Biochemist: The target is Mini-ribonuclease 3 from a Clostridia bacterium: MENKEINSLSPLVWAYLGDAVFELMVRAHLVRQGWQKLEDLHRQTTALVNAGAQADLLQSLHGFLSVDEEDLVRRGRNMKSQVPKNISMGEYRLSTGFEALLGYLYLSGKQERLAEIFAYLLEVRGHEK

The starting binder is a nanobody, numbered sequentially: QVQLVESGGGLVQAGGSLRLSCAASGIFFRYYSMGWYRQAPGKERELVAGISENKGSTYYADSVKGRFTISRDNAKNTVYLQMNSLKPEDTAVYYCAAEFVIMGPVRYWGQGTQVTVSS

Here is the predicted structure of the unmutated complex.
């Protein structure tokens, strides 16, 4: 897509796509790690893709994102929408910002940057244990 | 900026050995699959050996199985290719590659190092 077309989309549409982008990366990562039982794959995937986990991951990106990328996150966070039941408003907004960033980068063809961000998040998560 | 720097190439007699190294910078190395490719004059670049990003499965082209061994040291951000029992047919430019296979294709290339095997 041309940048002009991408910028005309709602940040909620970016987040819609970013949800799938992140889940694909997480699932592919877990399969490549050698997880074979579907119950374990589902459990580990859910632990990383839920709104609270995404909010934490977004906060880990502090200082790693460019000014433009922080603006993409902010625009996703600031969208006014109904918060799904049983999710805190703060976590939902942060997760929407995280997903909007990923969706925008995917639509923009920034696969090298997506790989860099995902590898960074894996590195940081590995150190938090 | 991503950089892959190969070393260890050179001229060697048939039956000899060489060890190639590729030092990576600008990526979180442990999350990239690494590979060695080669290109002989007039031929397409071919995958010779690969090693996955995490406790890796290895891959070897049939022409090098049993003679070449790929390994990686994540602490040094380096991938190696031990080449034994070299043949004149192994003469080529050898390229290091880093690939993010989780969401592909994202691939970086080194500049290449010449390996020449004399009869």
């Amino acid at each position: 897509m041309e940048n002009k077309e991408i910028n005309s989309l709602s940040p909620l549409v970016w987040a819609y796509l970013g949800d799938a982008v992140f889940e694909l990366m997480v699932r592919a990562h877990l399969v490549r790690q050698g997880w074979q039982k579907l119950e374990d794959l589902h459990r580990q995937t859910t632990a990383l893709v839920n709104a609270g986990a995404q909010a934490d991951l977004l906060q880990s990106l502090h200082g790693f994102l460019s000014v433009d990328e922080e603006d993409l996150v902010r625009r996703g966070r600031n969208m006014k929408s109904q918060v799904p039941k049983n999710i805190s408003m703060g976590e939902y907004r942060l997760s929407t910002g995280f997903e909007a960033l990923l969706g925008y980068l995917y639509l923009s063809g920034k696969q090298e940057r997506l790989a860099e961000i995902f590898a960074y998040l894996l590195e940081v998560r590995g150190h938090e244990k | 900026q991503v950089q892959l720097v190969e070393s260890g190439g050179g001229l060697v007699q048939a039956g000899g050995s060489l060890r190639l190294s590729c030092a990576a910078s600008g990526i979180f190395f442990r999350y990239y699959s690494m590979g060695w490719y080669r290109q002989a004059p007039g031929k397409e670049r071919e995958l010779v050996a690969g090693i996955s990003e995490n406790k890796g499965s290895t891959y070897y082209a049939d022409s090098v199985k049993g003679r070449f061994t790929i390994s990686r040291d994540n602490a040094k951000n380096t991938v190696y290719l031990q080449m034994n029992s070299l043949k004149p047919e192994d003469t080529a430019v050898y390229y290091c590659a880093a690939e993010f296979v989780i969401m592909g294709p994202v691939r970086y290339w080194g500049q290449g190092t010449q390996v020449t095997v004399s009869s």

Where does it sit?

Structural biologist: On a helical surface, where the target's hydrophobic M25, A115, F118, A119 and L122 are bordered by charged R32, E112 and E123. All structures and outcomes here are computed predictions, untested by experiment. Mutated residues are always the binder's, and the partners they touch are the target's.

Biochemist: Could Y31->N + Y32->R + F100->W give a tighter hold?

Structural biologist: Y31 contacts A119 and hydrogen-bonds to L122 and E123, Y32 grazes A115 and E116, and F100 rests on A115 and F118. No, the predicted hold is far looser. No reliable pose emerges; asparagine may be too short, or tryptophan too bulky.

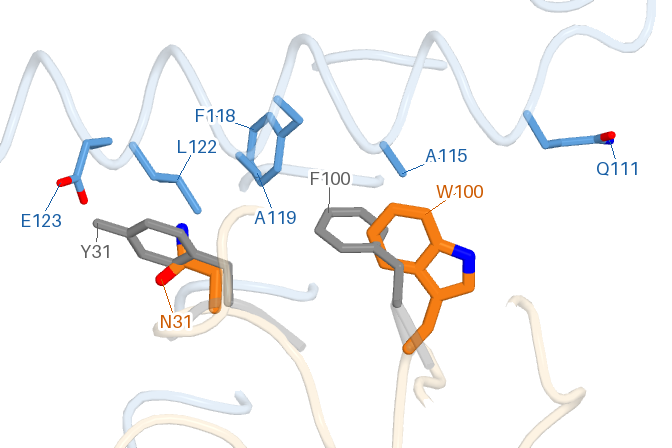
Y31->N + F100->W overlaid on the earlier pose near F118 and E123, with old side chains gray, new ones orange and target residues blue. In every panel, a dashed line is a polar contact in that particular model; the discussion ignores those that don't recur across predictions.

Biochemist: My budget only covers improvements. Does F28->L + V101->P + M103->L qualify?

Structural biologist: In CDR1, F28 touches F64, A119, Y120 and E123; in CDR3, V101 meets R32, and M103 meets M25 and L114. It qualifies: predicted binding rises, making this the running best. L28 keeps A119 and Y120, P101 keeps R32, L103 touches M25 and Y106, and the binder's I102 gains A28. Proline may steady the loop, though no mutation earns separate credit.

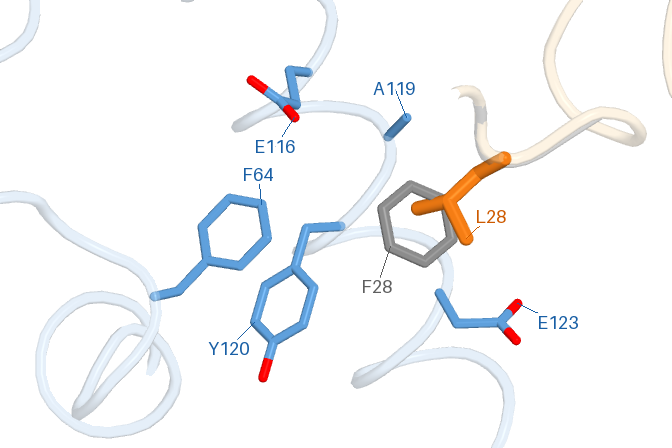
F28->L beside target F64, A119 and Y120.

Biochemist: Estimate whether adding Y31->I + I102->S + Y108->H improves, impairs or maintains binding.

Structural biologist: Y31 hydrogen-bonds to E123, I102 nestles against M25, A28, H29 and F118, and Y108 meets E112. It likely impairs binding severely. Placement becomes uncertain, plausibly because isoleucine lacks tyrosine's hydroxyl and serine covers a hydrophobic patch poorly.

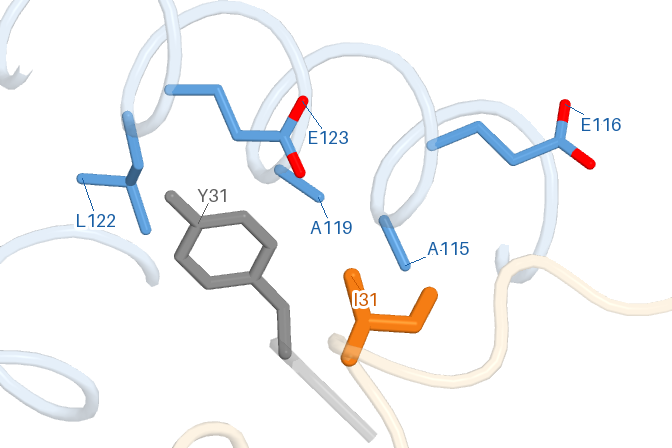
Y31->I beside target A119, L122 and E123.

Biochemist: So if I introduce F100->M + I102->V + L103->V, does binding go down?

Structural biologist: Those CDR3 residues cover the patch around M25, Y106, A115 and F118. Yes, predicted binding drops. M100 keeps only A115, V102 only M25, and V103 only Y106. Thinner packing probably outweighs new CDR2 hydrogen bonds to H29 and R32.

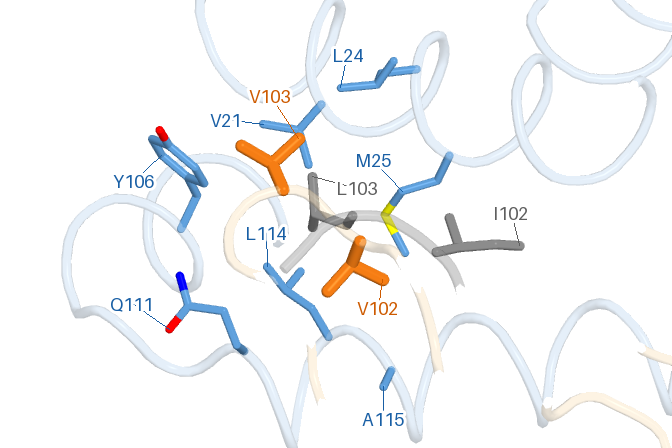
I102->V + L103->V beside target M25 and Y106.

Biochemist: Would ordering S52->D + F100->L + P101->A give me a better binder?

Structural biologist: S52 brushes R32, P101 leans on it, and F100 covers A115 and F118. No, a much worse one is predicted, with no dependable pose. Losing both an aromatic ring and proline's rigidity may unsettle CDR3.

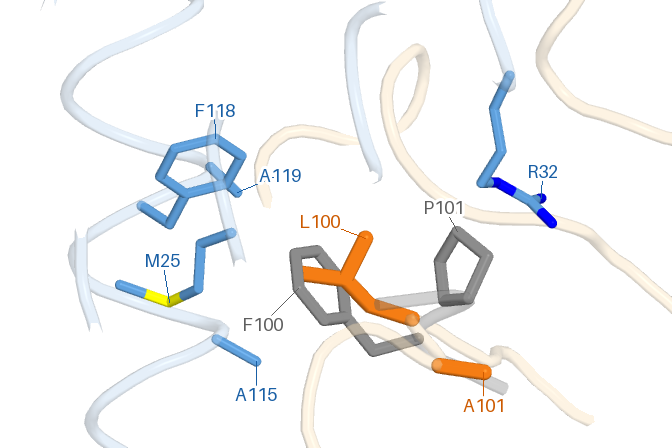
F100->L + P101->A beside target R32, A115 and F118.

Biochemist: Could Y31->W + L103->V + V106->E tighten the hold?

Structural biologist: Y31 bonds to E123, L103 touches M25 and Y106, and V106 meets Q111 and E112. No, the modelled hold is far looser. The pose is unresolved, but the new glutamate could be repelled by the target's E112.

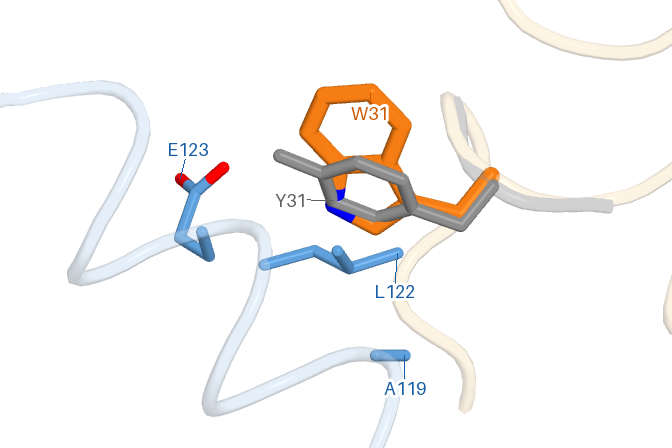
Y31->W overlaid on the earlier pose near target L122 and E123.

Biochemist: Does Y32->A + E53->I + Y108->W qualify for my budget?

Structural biologist: Y32 skims A115, E53 forms a salt bridge with R32, and Y108 lies against E112. It doesn't; predicted binding falls sharply, without a clear pose. Isoleucine cannot pair with arginine's charge, which may contribute.

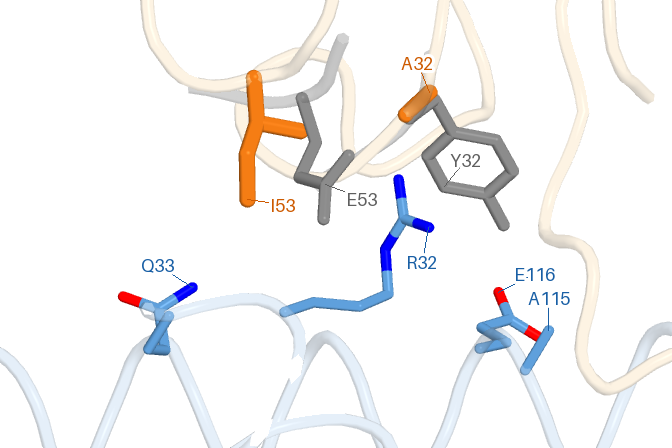
E53->I + Y32->A overlaid on the earlier pose near target R32 and A115.

Biochemist: What is your estimate for Y31->T + F100->H + I102->F?

Structural biologist: Y31 bonds to E123, while F100 and I102 share F118. It likely impairs binding greatly. No trustworthy pose shows why, though threonine shortens the reach toward E123 and histidine brings polarity to a hydrophobic surface.

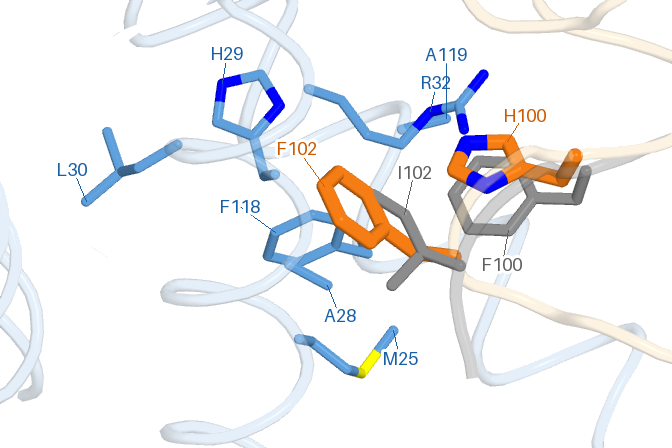
I102->F + F100->H overlaid on the earlier pose near target M25, H29 and F118.

Biochemist: If I introduce F100->K + P101->V + L103->V, does binding fall?

Structural biologist: F100 sits on A115 and F118, P101 on R32, and L103 on M25 and Y106. Yes, it is predicted to drop steeply, leaving no settled pose. Burying lysine's charge against nonpolar residues is a plausible cost.

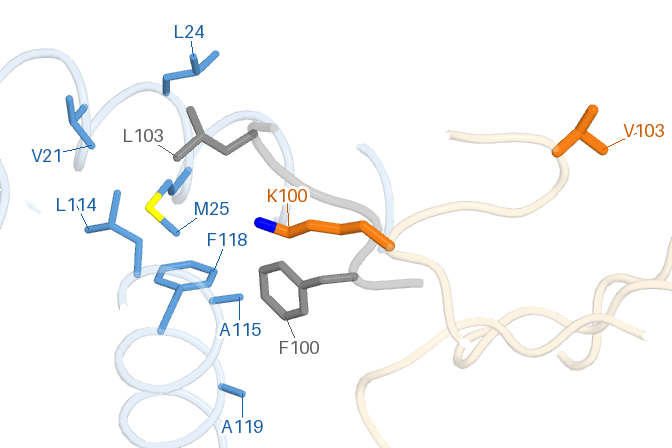
F100->K + L103->V overlaid on the earlier pose near target M25 and F118.

Biochemist: Would ordering F100->M + P101->N + I102->V get me something better?

Structural biologist: F100 and I102 both contact F118, and P101 contacts R32. No, expect a far worse binder. N101 hydrogen-bonds to R32, but the binder's E53 loses its salt bridge; M100 shifts to A119, and V102 touches M25, A115 and F118. The new bonds apparently cannot compensate for that rearrangement.

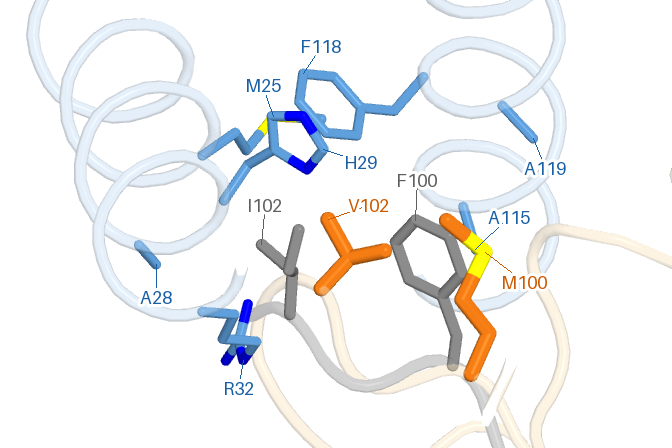
I102->V + F100->M beside target M25, F118 and A119.

Biochemist: Could S52->N + I102->F + L103->I give a tighter hold?

Structural biologist: S52 hardly reaches R32, I102 touches M25, A28, H29 and F118, and L103 meets M25 and Y106. Yes, a tighter hold is predicted, and this becomes the running best. N52 hydrogen-bonds to R32, F102 adds R32 and L122 to the old contacts, and I103 keeps the same partners. The ring probably fills the patch better, although its earlier appearance in a losing round suggests that accompanying mutations matter.

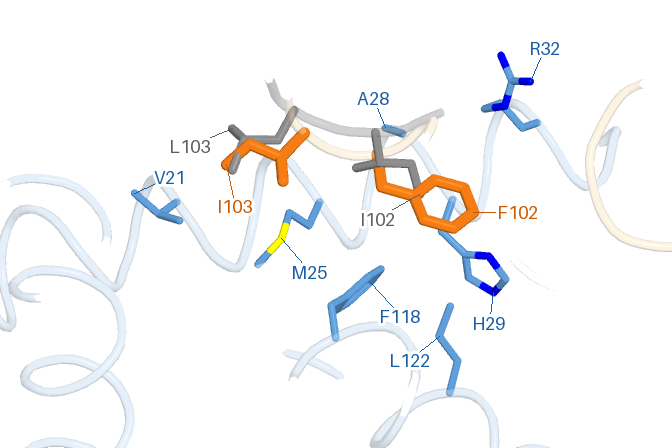
I102->F + L103->I beside target M25, R32, F118 and L122.

Biochemist: On that background, does Y31->F + P101->V + F102->G merit my budget?

Structural biologist: Y31 bonds to E123, P101 meets R32, and F102 spans the hydrophobic patch. It doesn't; computed binding plunges. F31 keeps its packing but loses the hydrogen bonds, V101 still meets R32, and G102 has no stable contact. Those losses seem to outweigh gains such as a salt bridge from the binder's R30 to E123.

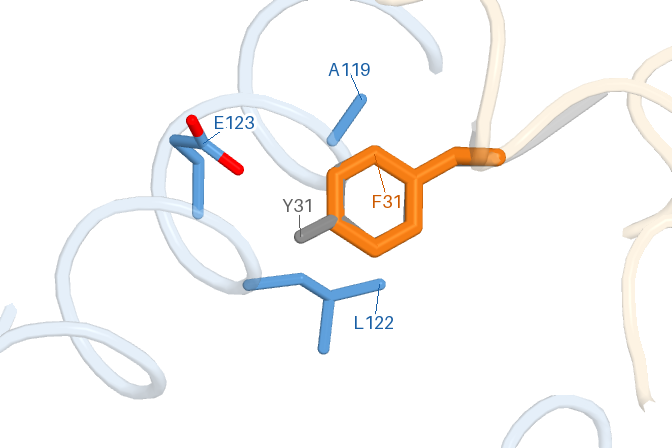
Y31->F beside target A119, L122 and E123.

Biochemist: Estimate the effect of L28->E + Y31->F + P105->I.

Structural biologist: L28 lies on A119 and Y120, Y31 bonds to E123, and P105 grazes Q111. It likely impairs binding badly, with no convincing pose. Removing the hydroxyl while adding negative charge near the target's E123 could explain it.

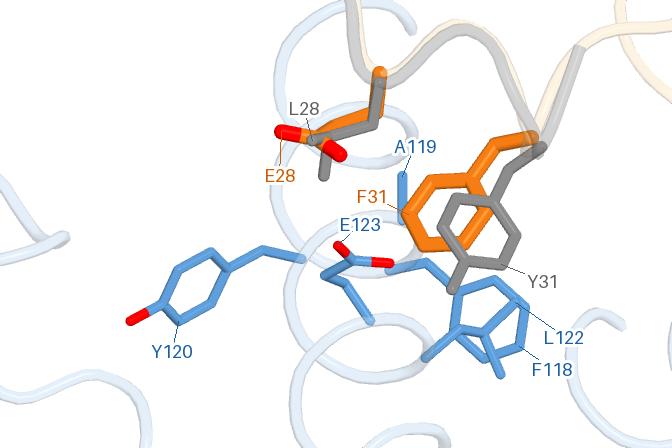
Y31->F + L28->E overlaid on the earlier pose near target Y120 and E123.

Biochemist: With Y32->F + F102->I + Y108->M, does binding go down?

Structural biologist: Y32 brushes A115, F102 reaches from M25 to L122, and Y108 touches E112. Yes, predicted binding drops heavily, and the pose is uncertain. Earlier designs dock with I102, so the tyrosine replacements may share the blame.

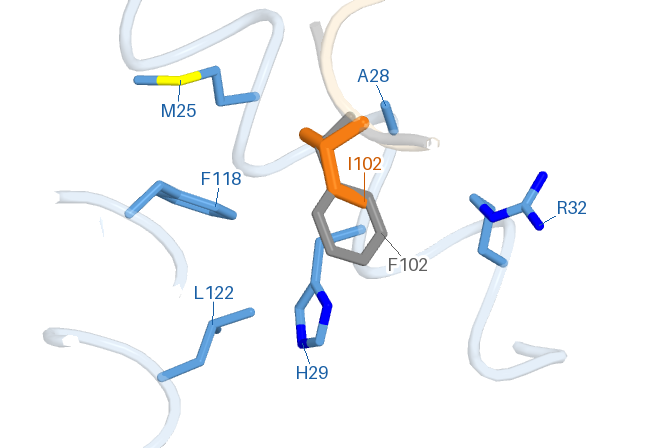
F102->I beside target M25, F118 and L122.

Biochemist: Would F100->Y + I103->Y + Y108->F be a better binder to order?

Structural biologist: F100 contacts A115 and F118, I103 contacts M25 and Y106, and Y108 contacts E112. No, it is predicted to be far worse and lacks a reliable placement. The new tyrosines might crowd the patch or bury unpaired hydroxyls.

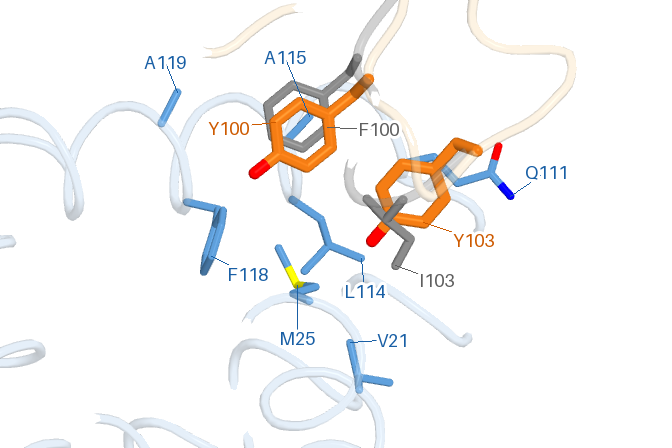
I103->Y + F100->Y beside target M25, A115 and F118.

Biochemist: Could N52->S + P101->R + P105->E strengthen the hold?

Structural biologist: N52 and P101 both engage R32, while P105 skims Q111. No, the expected hold is much looser, with no clear pose. Serine may forfeit the hydrogen bond, and arginine may repel the target's R32.

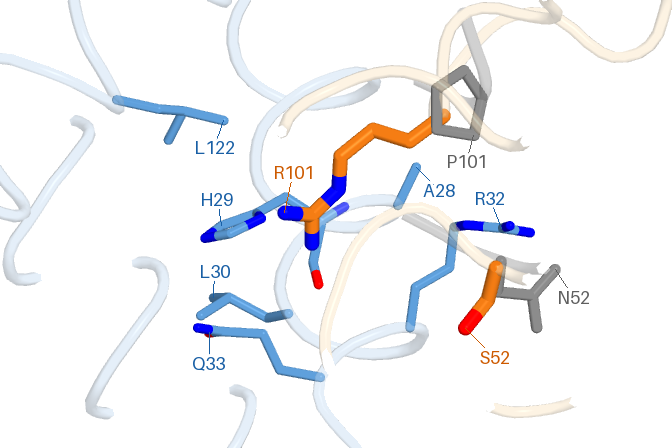
P101->R + N52->S overlaid on the earlier pose near target H29 and R32.

Biochemist: Does L28->T + P101->G + F102->V qualify as an improvement?

Structural biologist: L28 touches A119 and Y120, P101 touches R32, and F102 covers the patch around F118. It doesn't; predicted binding falls a long way. The pose is unresolved, perhaps reflecting less hydrophobic bulk and a floppier CDR3.

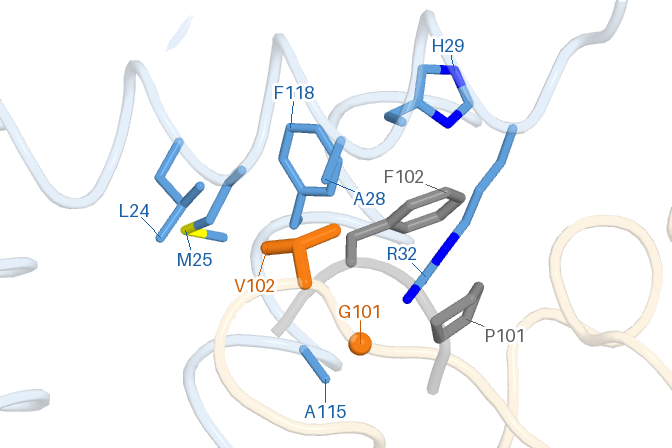
F102->V + P101->G beside target M25, R32 and F118.

Biochemist: Which design is best overall?

Structural biologist: The one carrying F28->L + S52->N + V101->P + I102->F + M103->I. It is predicted to bind far better than the start, with moderate confidence in its interface: QVQLVESGGGLVQAGGSLRLSCAASGILFRYYSMGWYRQAPGKERELVAGINENKGSTYYADSVKGRFTISRDNAKNTVYLQMNSLKPEDTAVYYCAAEFPFIGPVRYWGQGTQVTVSS

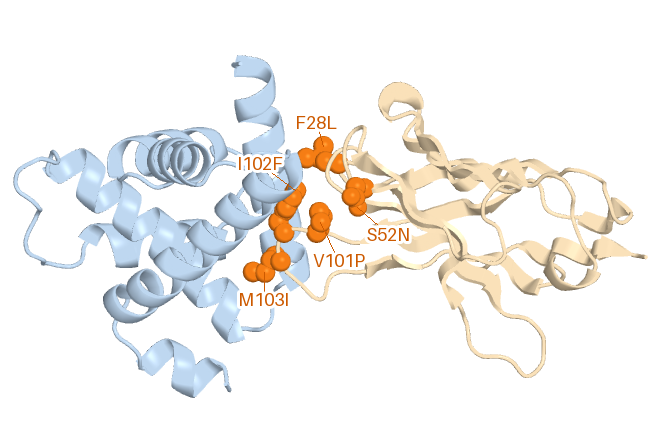
The final complex, with the target pale blue, the binder pale orange and side chains that differ from the start as orange spheres.

Biochemist: What does this target want from a binder?

Structural biologist: The predictions favor a hydrophobic CDR3: phenylalanine at 100 against A115 and F118, another at 102 spanning M25 to L122, proline between them, and aliphatic I103 against M25 and Y106. Around that core, they favor L28 on A119 and Y120, Y31 hydrogen-bonding to E123, and V106 and Y108 against E112. The target's R32 is best served by the binder's polar S33 and N52 and acidic E53.

They disfavor combinations that shrink the core, put charge or polarity into it, or remove the partners of the target's R32 and E123. Every round changes several residues together, so each single-position preference remains an inference.